# Tuning a minibinder against a phage XkdN-like protein

The target is a phage XkdN-like protein from Paenibacillaceae. Its binding site combines largely hydrophobic helical surfaces with loops and a stretch near the C-terminus.

Target sequence: MANDVKVKRIPIVLDKERHLVFDLNAFCELEEKFGSTSAAFEVLQDGSMKGIRTMLWAGLVHEDESLTEKEVGKLVSFSNIQVLADKITEAMSEGMPEAKN

Starting design, a helical minibinder of 82 residues: SKKLQKLIDKFFDKVDDHLDAVEDEKDKEKKKVRKVLKKTLKKSKKLVKELDDADEETYIQLFIQFVGLAIMMIMMIFYLFS

Modelled complex:
Amino acid sequence: MANDVKVKRIPIVLDKERHLVFDLNAFCELEEKFGSTSAAFEVLQDGSMKGIRTMLWAGLVHEDESLTEKEVGKLVSFSNIQVLADKITEAMSEGMPEAKN
Amino acid sequence: SKKLQKLIDKFFDKVDDHLDAVEDEKDKEKKKVRKVLKKTLKKSKKLVKELDDADEETYIQLFIQFVGLAIMMIMMIFYLFS
């Protein structure tokens, strides 16, 4: 039986339309940088700008392997952050199972 | 602003539901991530309350911080349910 868990592509508009993908590769990038997945989230959970950049980079690098964290920081603006929050909220609704009573 | 607040409230409710769904997680690494997710949700709820009283410059800073925390919560949920 094929695996039913699907990788979500979250469309965002930065310099052009790009897609955030939070899949095994994104988690592998974080593990490589921080030693473990939990260590990555523990370090990044303060919501720092550097942490935001790292998380976005991990989700974007699949489409552009030359993309650096510094370049990600240049692509994000105040105007696209609000649209990004809306898209992320929509993706959570679509990508997560509904809780059952 | 009201539209965004409704989306944020729905998002928080979904995170709470997912925390409940993995309450009995046995994997050591996933248990740690669940604890981080719970803390991150708590921080996010406090931060959103602070937005109501923030001046323009502080509002921008807090909102960017909130977006970062939301991204992390989404990634933690994908990890927990993988």

All structures and binding outcomes here are computed predictions, untested by experiment.

## Trial 1: I60T

Q: Binder I60, in helix 3, only grazes target F78. How does I60T affect recognition of the target?

A: Predicted recognition looks essentially the same. Threonine makes no steady contact, but there was probably little to lose. I60 stays.

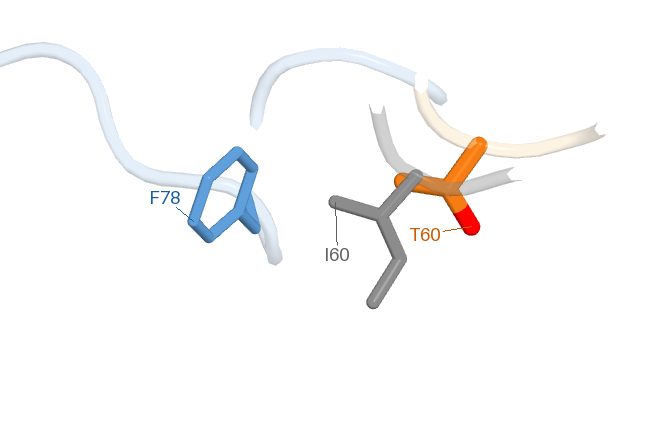
I60T near target F78, with the old side chain gray, the new one orange and target residues blue. The close-ups each come from a single predicted structure, whose polar contacts are dashed; some don't hold up in repeat predictions, and the text doesn't count them.

## Trial 2: F78L

Q: The binder's own F78, in helix 3, rests against target K8 and F22. Is F78L worth pursuing?

A: Not for predicted binding, which is about unchanged. Leucine meets target V7, F22 and F27, apparently an adequate hydrophobic substitute. The starting design stands.

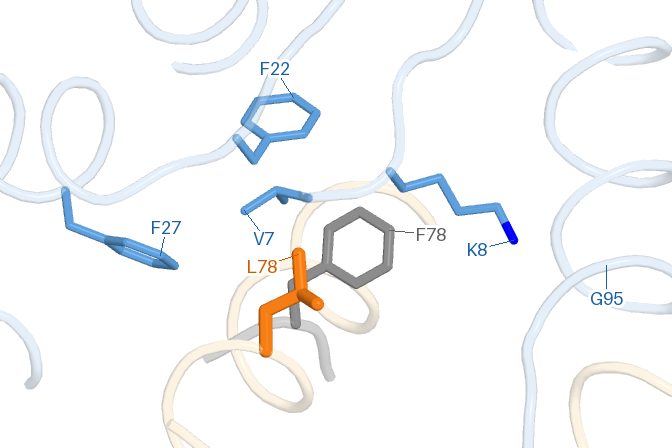
F78L with target V7, K8, F22 and F27.

## Trial 3: L7F, H18I, I64V and M76F

Q: In binder helix 1, L7 brushes target T89, while H18 touches target M96 and hydrogen-bonds to the P97 backbone. In helix 3, I64 contacts target M49 and I81, and M76 contacts target F41. Do L7F, H18I, I64V and M76F together reduce affinity?

A: Yes, they reduce predicted affinity and are dropped. No reliable bound arrangement emerges, and no single mutation can be blamed.

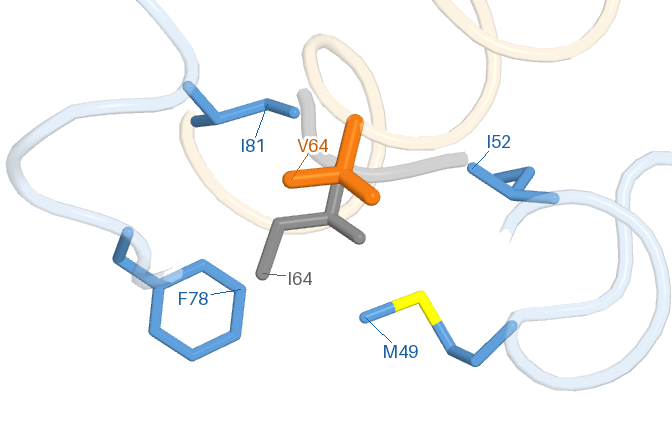
I64V with target M49, I52, F78 and I81.

## Trial 4: E29D

Q: Binder E29, in helix 2, hydrogen-bonds to target S38 and the backbone of T37 and S38. Does E29D outperform the best design so far?

A: No, it is predicted to underperform, and its placement is uncertain. The shorter aspartate may fail to reach those partners. E29 stays.

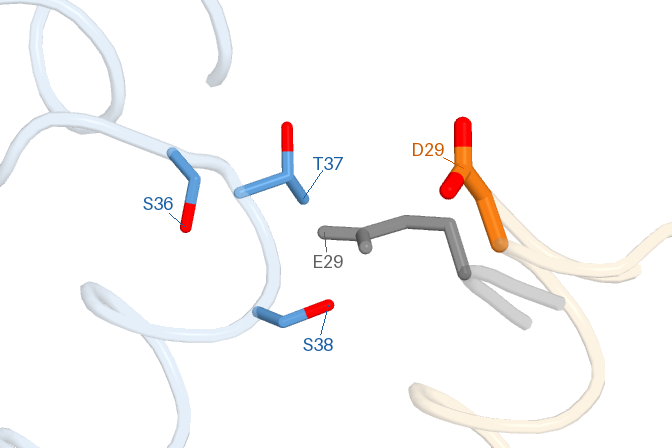
E29D beside target S36, T37 and S38.

## Trial 5: H18L

Q: Binder H18 lies against target M96 and hydrogen-bonds to the P97 backbone. Is H18L helpful, harmful or neutral?

A: Neutral, in the prediction. Leucine loses the hydrogen bond but touches both target residues, which may compensate. H18 is kept.

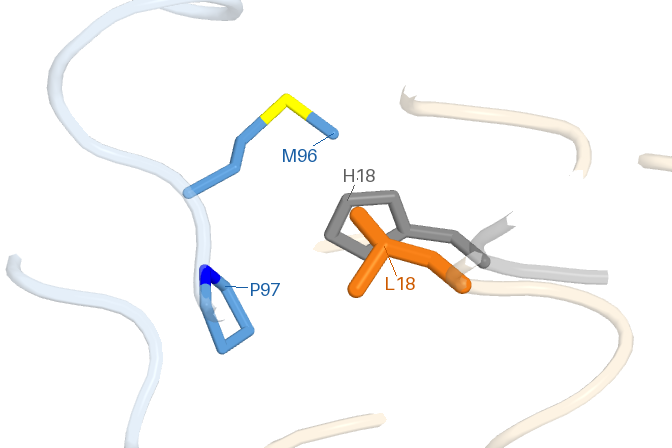
H18L with target M96 and P97.

## Trial 6: V33I

Q: Binder V33, in helix 2, sits against target T37, S38 and F41. What does V33I do to recognition?

A: Predicted recognition suffers, so V33 stays. The extra carbon might crowd this spot, but there is no dependable model of the complex to show it.

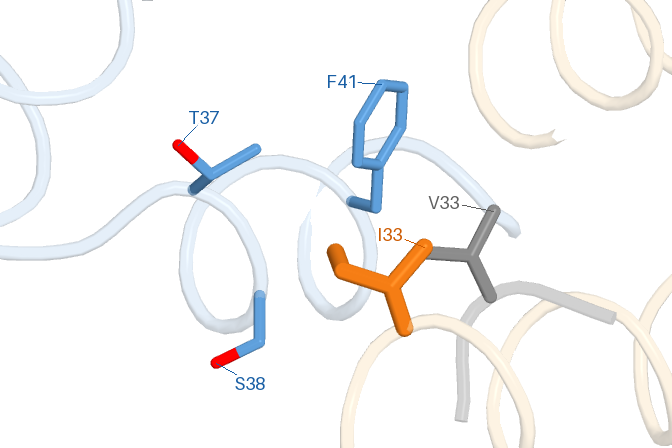
V33I with target T37, S38 and F41.

## Trial 7: F11Y, E29K, Q65F and G68P

Q: Binder F11, in helix 1, contacts target M92, and E29 bonds to target T37 and S38. In helix 3, Q65 touches target G47 and hydrogen-bonds to the D46 backbone, while G68 grazes target I52. Is combining F11Y, E29K, Q65F and G68P worth pursuing?

A: No, it is predicted to bind worse and is discarded. The binder cannot be placed reliably. Proline may disrupt helix 3, though its effect is not isolated.

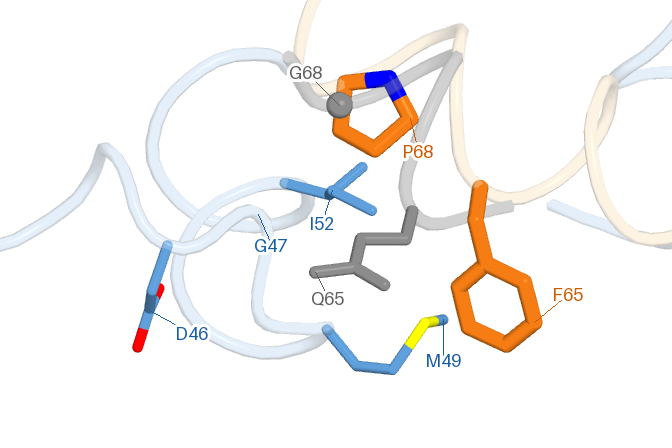
Q65F and G68P, laid onto the earlier design's pose, near target D46, G47, M49 and I52.

## Trial 8: I8A, F63L, I71A and I74V

Q: Binder I8, in helix 1, has no steady target contact. In helix 3, F63 meets target Q82 and A85, I71 meets target L56 and I88, and I74 meets target F22, I88 and M92. Do I8A, F63L, I71A and I74V reduce affinity?

A: No, they raise predicted affinity greatly, and all four are carried forward. Binder L63 contacts target I81 and Q82, A71 makes only light contact, and V74 reaches target F22, M92 and M96. Helix 1 also gains contacts with target A85 and D86. Smaller side chains may let the helices settle better, but the credit belongs to the group.

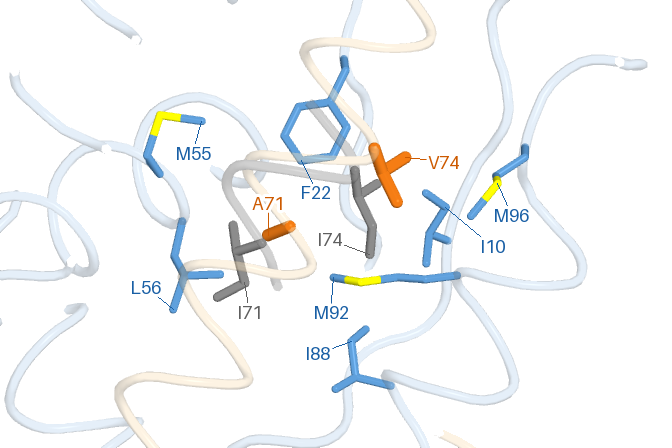
I71A and I74V among target F22, L56, I88, M92 and M96.

## Trial 9: K14F

Q: Binder K14, in helix 1, lies along target S93 and M96 and hydrogen-bonds to the S93 backbone. Does K14F outperform the best design so far?

A: No, it is predicted to underperform by far. The ring keeps only target M96, and binder H18 loses its contact with that residue. The missing hydrogen bond probably contributes. K14 stays.

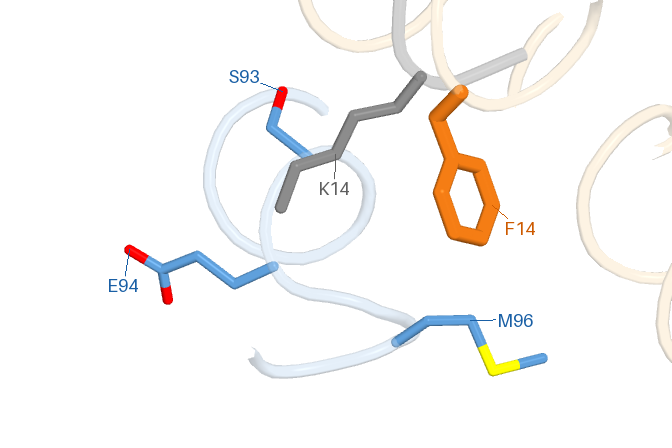
K14F with target S93, E94 and M96.

## Trial 10: K14M

Q: Methionine is long and flexible, like the binder lysine that spans target S93 and M96. Does K14M help, hurt or make no difference?

A: It hurts predicted binding badly and is dropped. Again only the target M96 contact survives, suggesting that lysine's amino group matters beyond its shape.

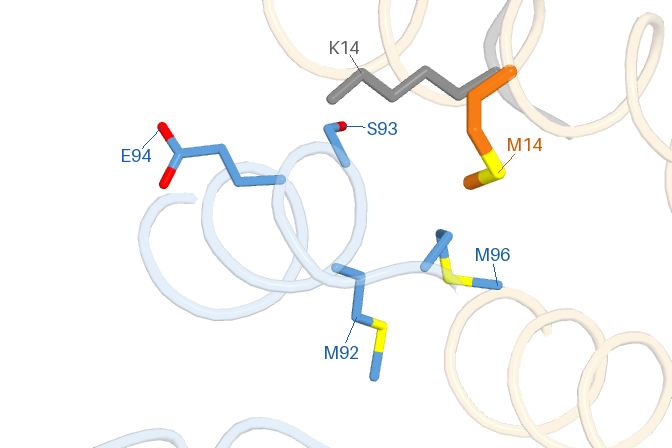
K14M with target M92, S93, E94 and M96.

## Trial 11: H18F

Q: Binder H18 now touches target M96 and A99 while bonding to the P97 backbone. How does H18F affect recognition?

A: Predicted recognition suffers greatly, so H18 stays. Phenylalanine touches only target P97, and binder A21 loses target A99. A larger ring unable to hydrogen-bond seems ill suited to this loop.

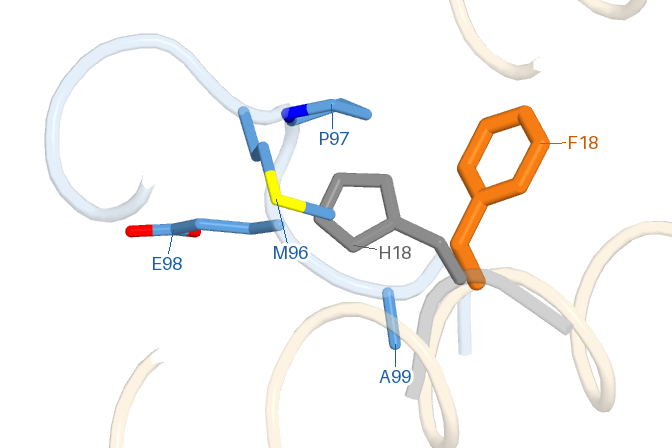
H18F with target M96, P97, E98 and A99.

## Trial 12: H18L

Q: With binder H18 contacting target M96, P97 and A99, is H18L worth pursuing in the design from trial 8?

A: No, it is predicted to bind worse and is set aside. Leucine touches all three residues, perhaps why it costs less than phenylalanine, but lacks the hydrogen bond. A mutation that is neutral in one design can hurt in another.

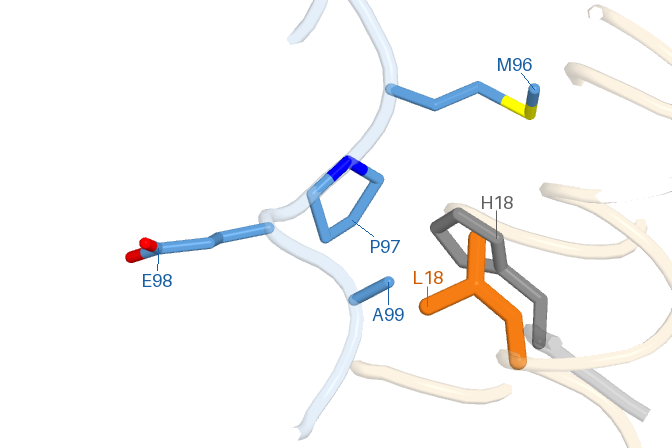
H18L with target M96, P97, E98 and A99.

## Trial 13: L4Y, Y59T, Q61I and Q65T

Q: Binder L4, in helix 1, touches target A85. In helix 3, Y59 hydrogen-bonds to target Q82, Q61 brushes target M49, and Q65 contacts target G47 and I52. Do L4Y, Y59T, Q61I and Q65T reduce affinity?

A: Yes, predicted affinity falls sharply, and none is kept. Losing the bond to target Q82 could contribute, but with four mutations and no trustworthy complex, the cause is unresolved.

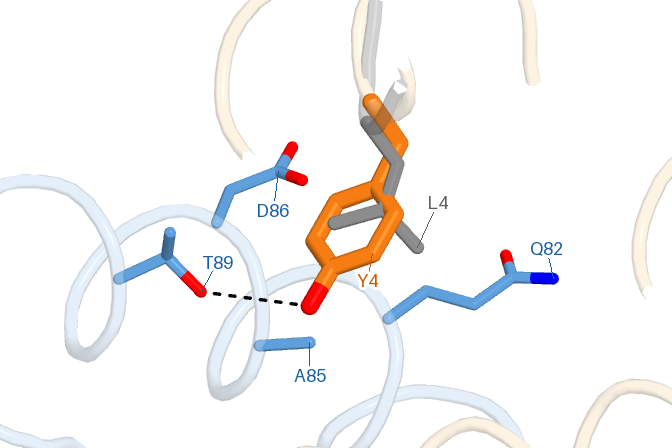
L4Y near target Q82, A85, D86 and T89.

## Trial 14: A70Y

Q: Binder A70, in helix 3, lightly touches target M92. Does A70Y outperform the best design so far?

A: No, it falls far short in the prediction. Tyrosine contacts target I88, T89 and M92 and hydrogen-bonds to the T89 backbone, but helix 1 loses contacts with target D86 and T89. Its bulk may push that helix away. A70 stays.

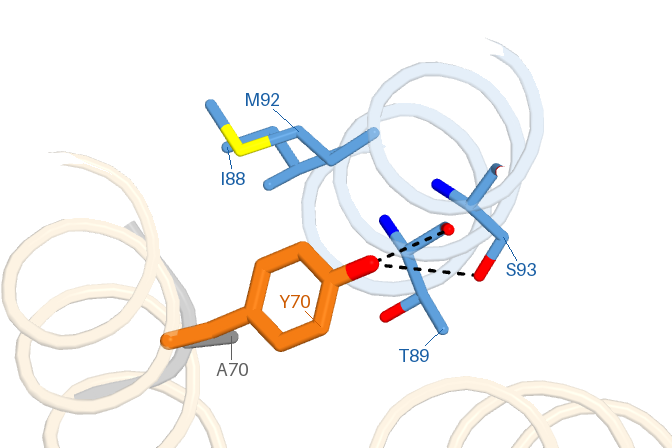
A70Y with target I88, T89, M92 and S93.

## Trial 15: L4F

Q: Binder L4 rests on target A85. Is L4F helpful, harmful or neutral?

A: Helpful to predicted binding, and it is carried forward. Phenylalanine still meets target A85. The ring may cover that small side chain better, though no new partner explains the gain.

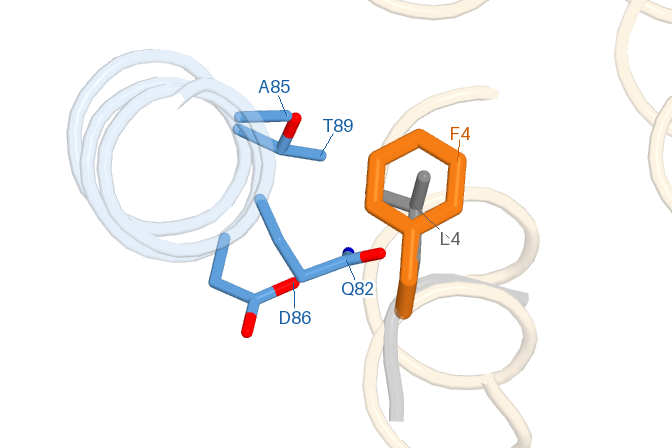
L4F near target Q82, A85, D86 and T89.

## Trial 16: A71I

Q: Binder A71 skims target F22, M55, L56 and M92. What does A71I, restoring the starting residue, do to recognition?

A: Predicted recognition suffers, so A71 stays. Isoleucine presses against target F22, M55, I88 and M92, possibly overfilling the space. This suggests that I71A supplies part of the gain in trial 8.

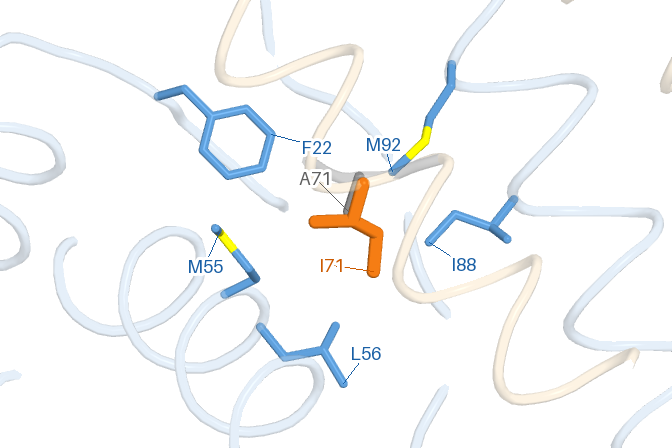
A71I among target F22, M55, L56, I88 and M92.

## Trial 17: V36F

Q: Binder V36, in helix 2, contacts target F41, E42 and Q45. Is V36F worth pursuing?

A: Yes, it is predicted to bind better and is kept. Phenylalanine touches only target F41. Packing between the rings may outweigh the accompanying loss of binder E29's hydrogen bonds to target S38.

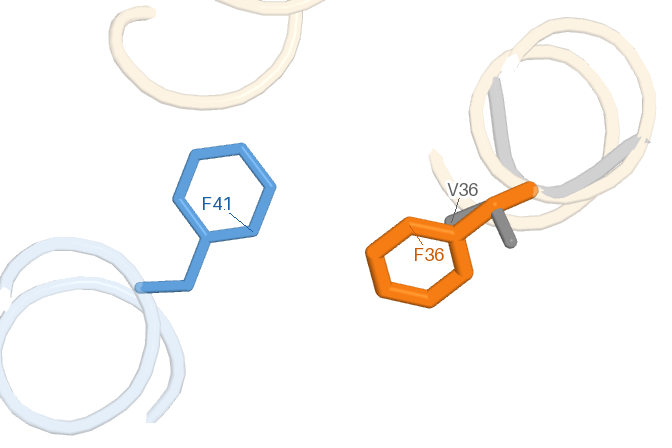
V36F beside target F41, with the old binder laid onto the new pose.

## The resulting design

The best design overall carries L4F, I8A, V36F, F63L, I71A and I74V. Its interface is modelled with confidence, and it is predicted to bind far better than the start.

Final sequence: SKKFQKLADKFFDKVDDHLDAVEDEKDKEKKKVRKFLKKTLKKSKKLVKELDDADEETYIQLLIQFVGLAAMMVMMIFYLFS

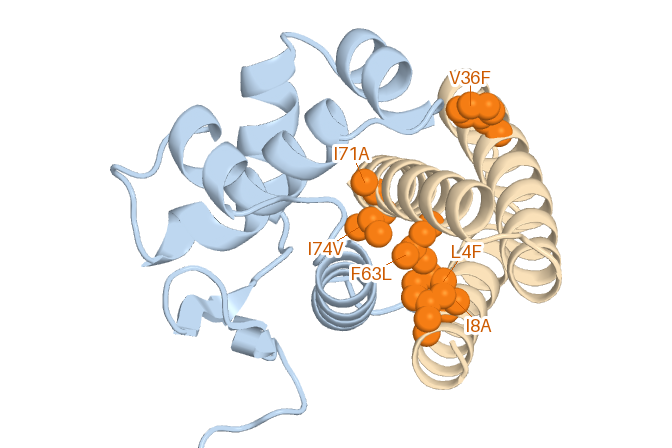
The final complex, with the target pale blue, the binder pale orange and side chains that differ from the start as orange spheres.

## What this target wants

The predictions favor a hydrophobic face on binder helix 3, where L63, I64, V67, M72, V74 and M75 cover a surface that includes target F27, F41, I52, A85 and M92. Within that face, alanine is preferred to tyrosine at 70 and to isoleucine at 71. On the flanking helices, phenylalanine is favored at 4, against target A85, and at 36, against target F41.

They also favor hydrogen-bond donors in helix 1: K14 for the backbone of target S93, and H18 for that of target P97. They argue against hydrophobic replacements there, against extra bulk at binder positions 70 and 71 even when it adds contacts, and, at least in the starting design, against E29D and V33I.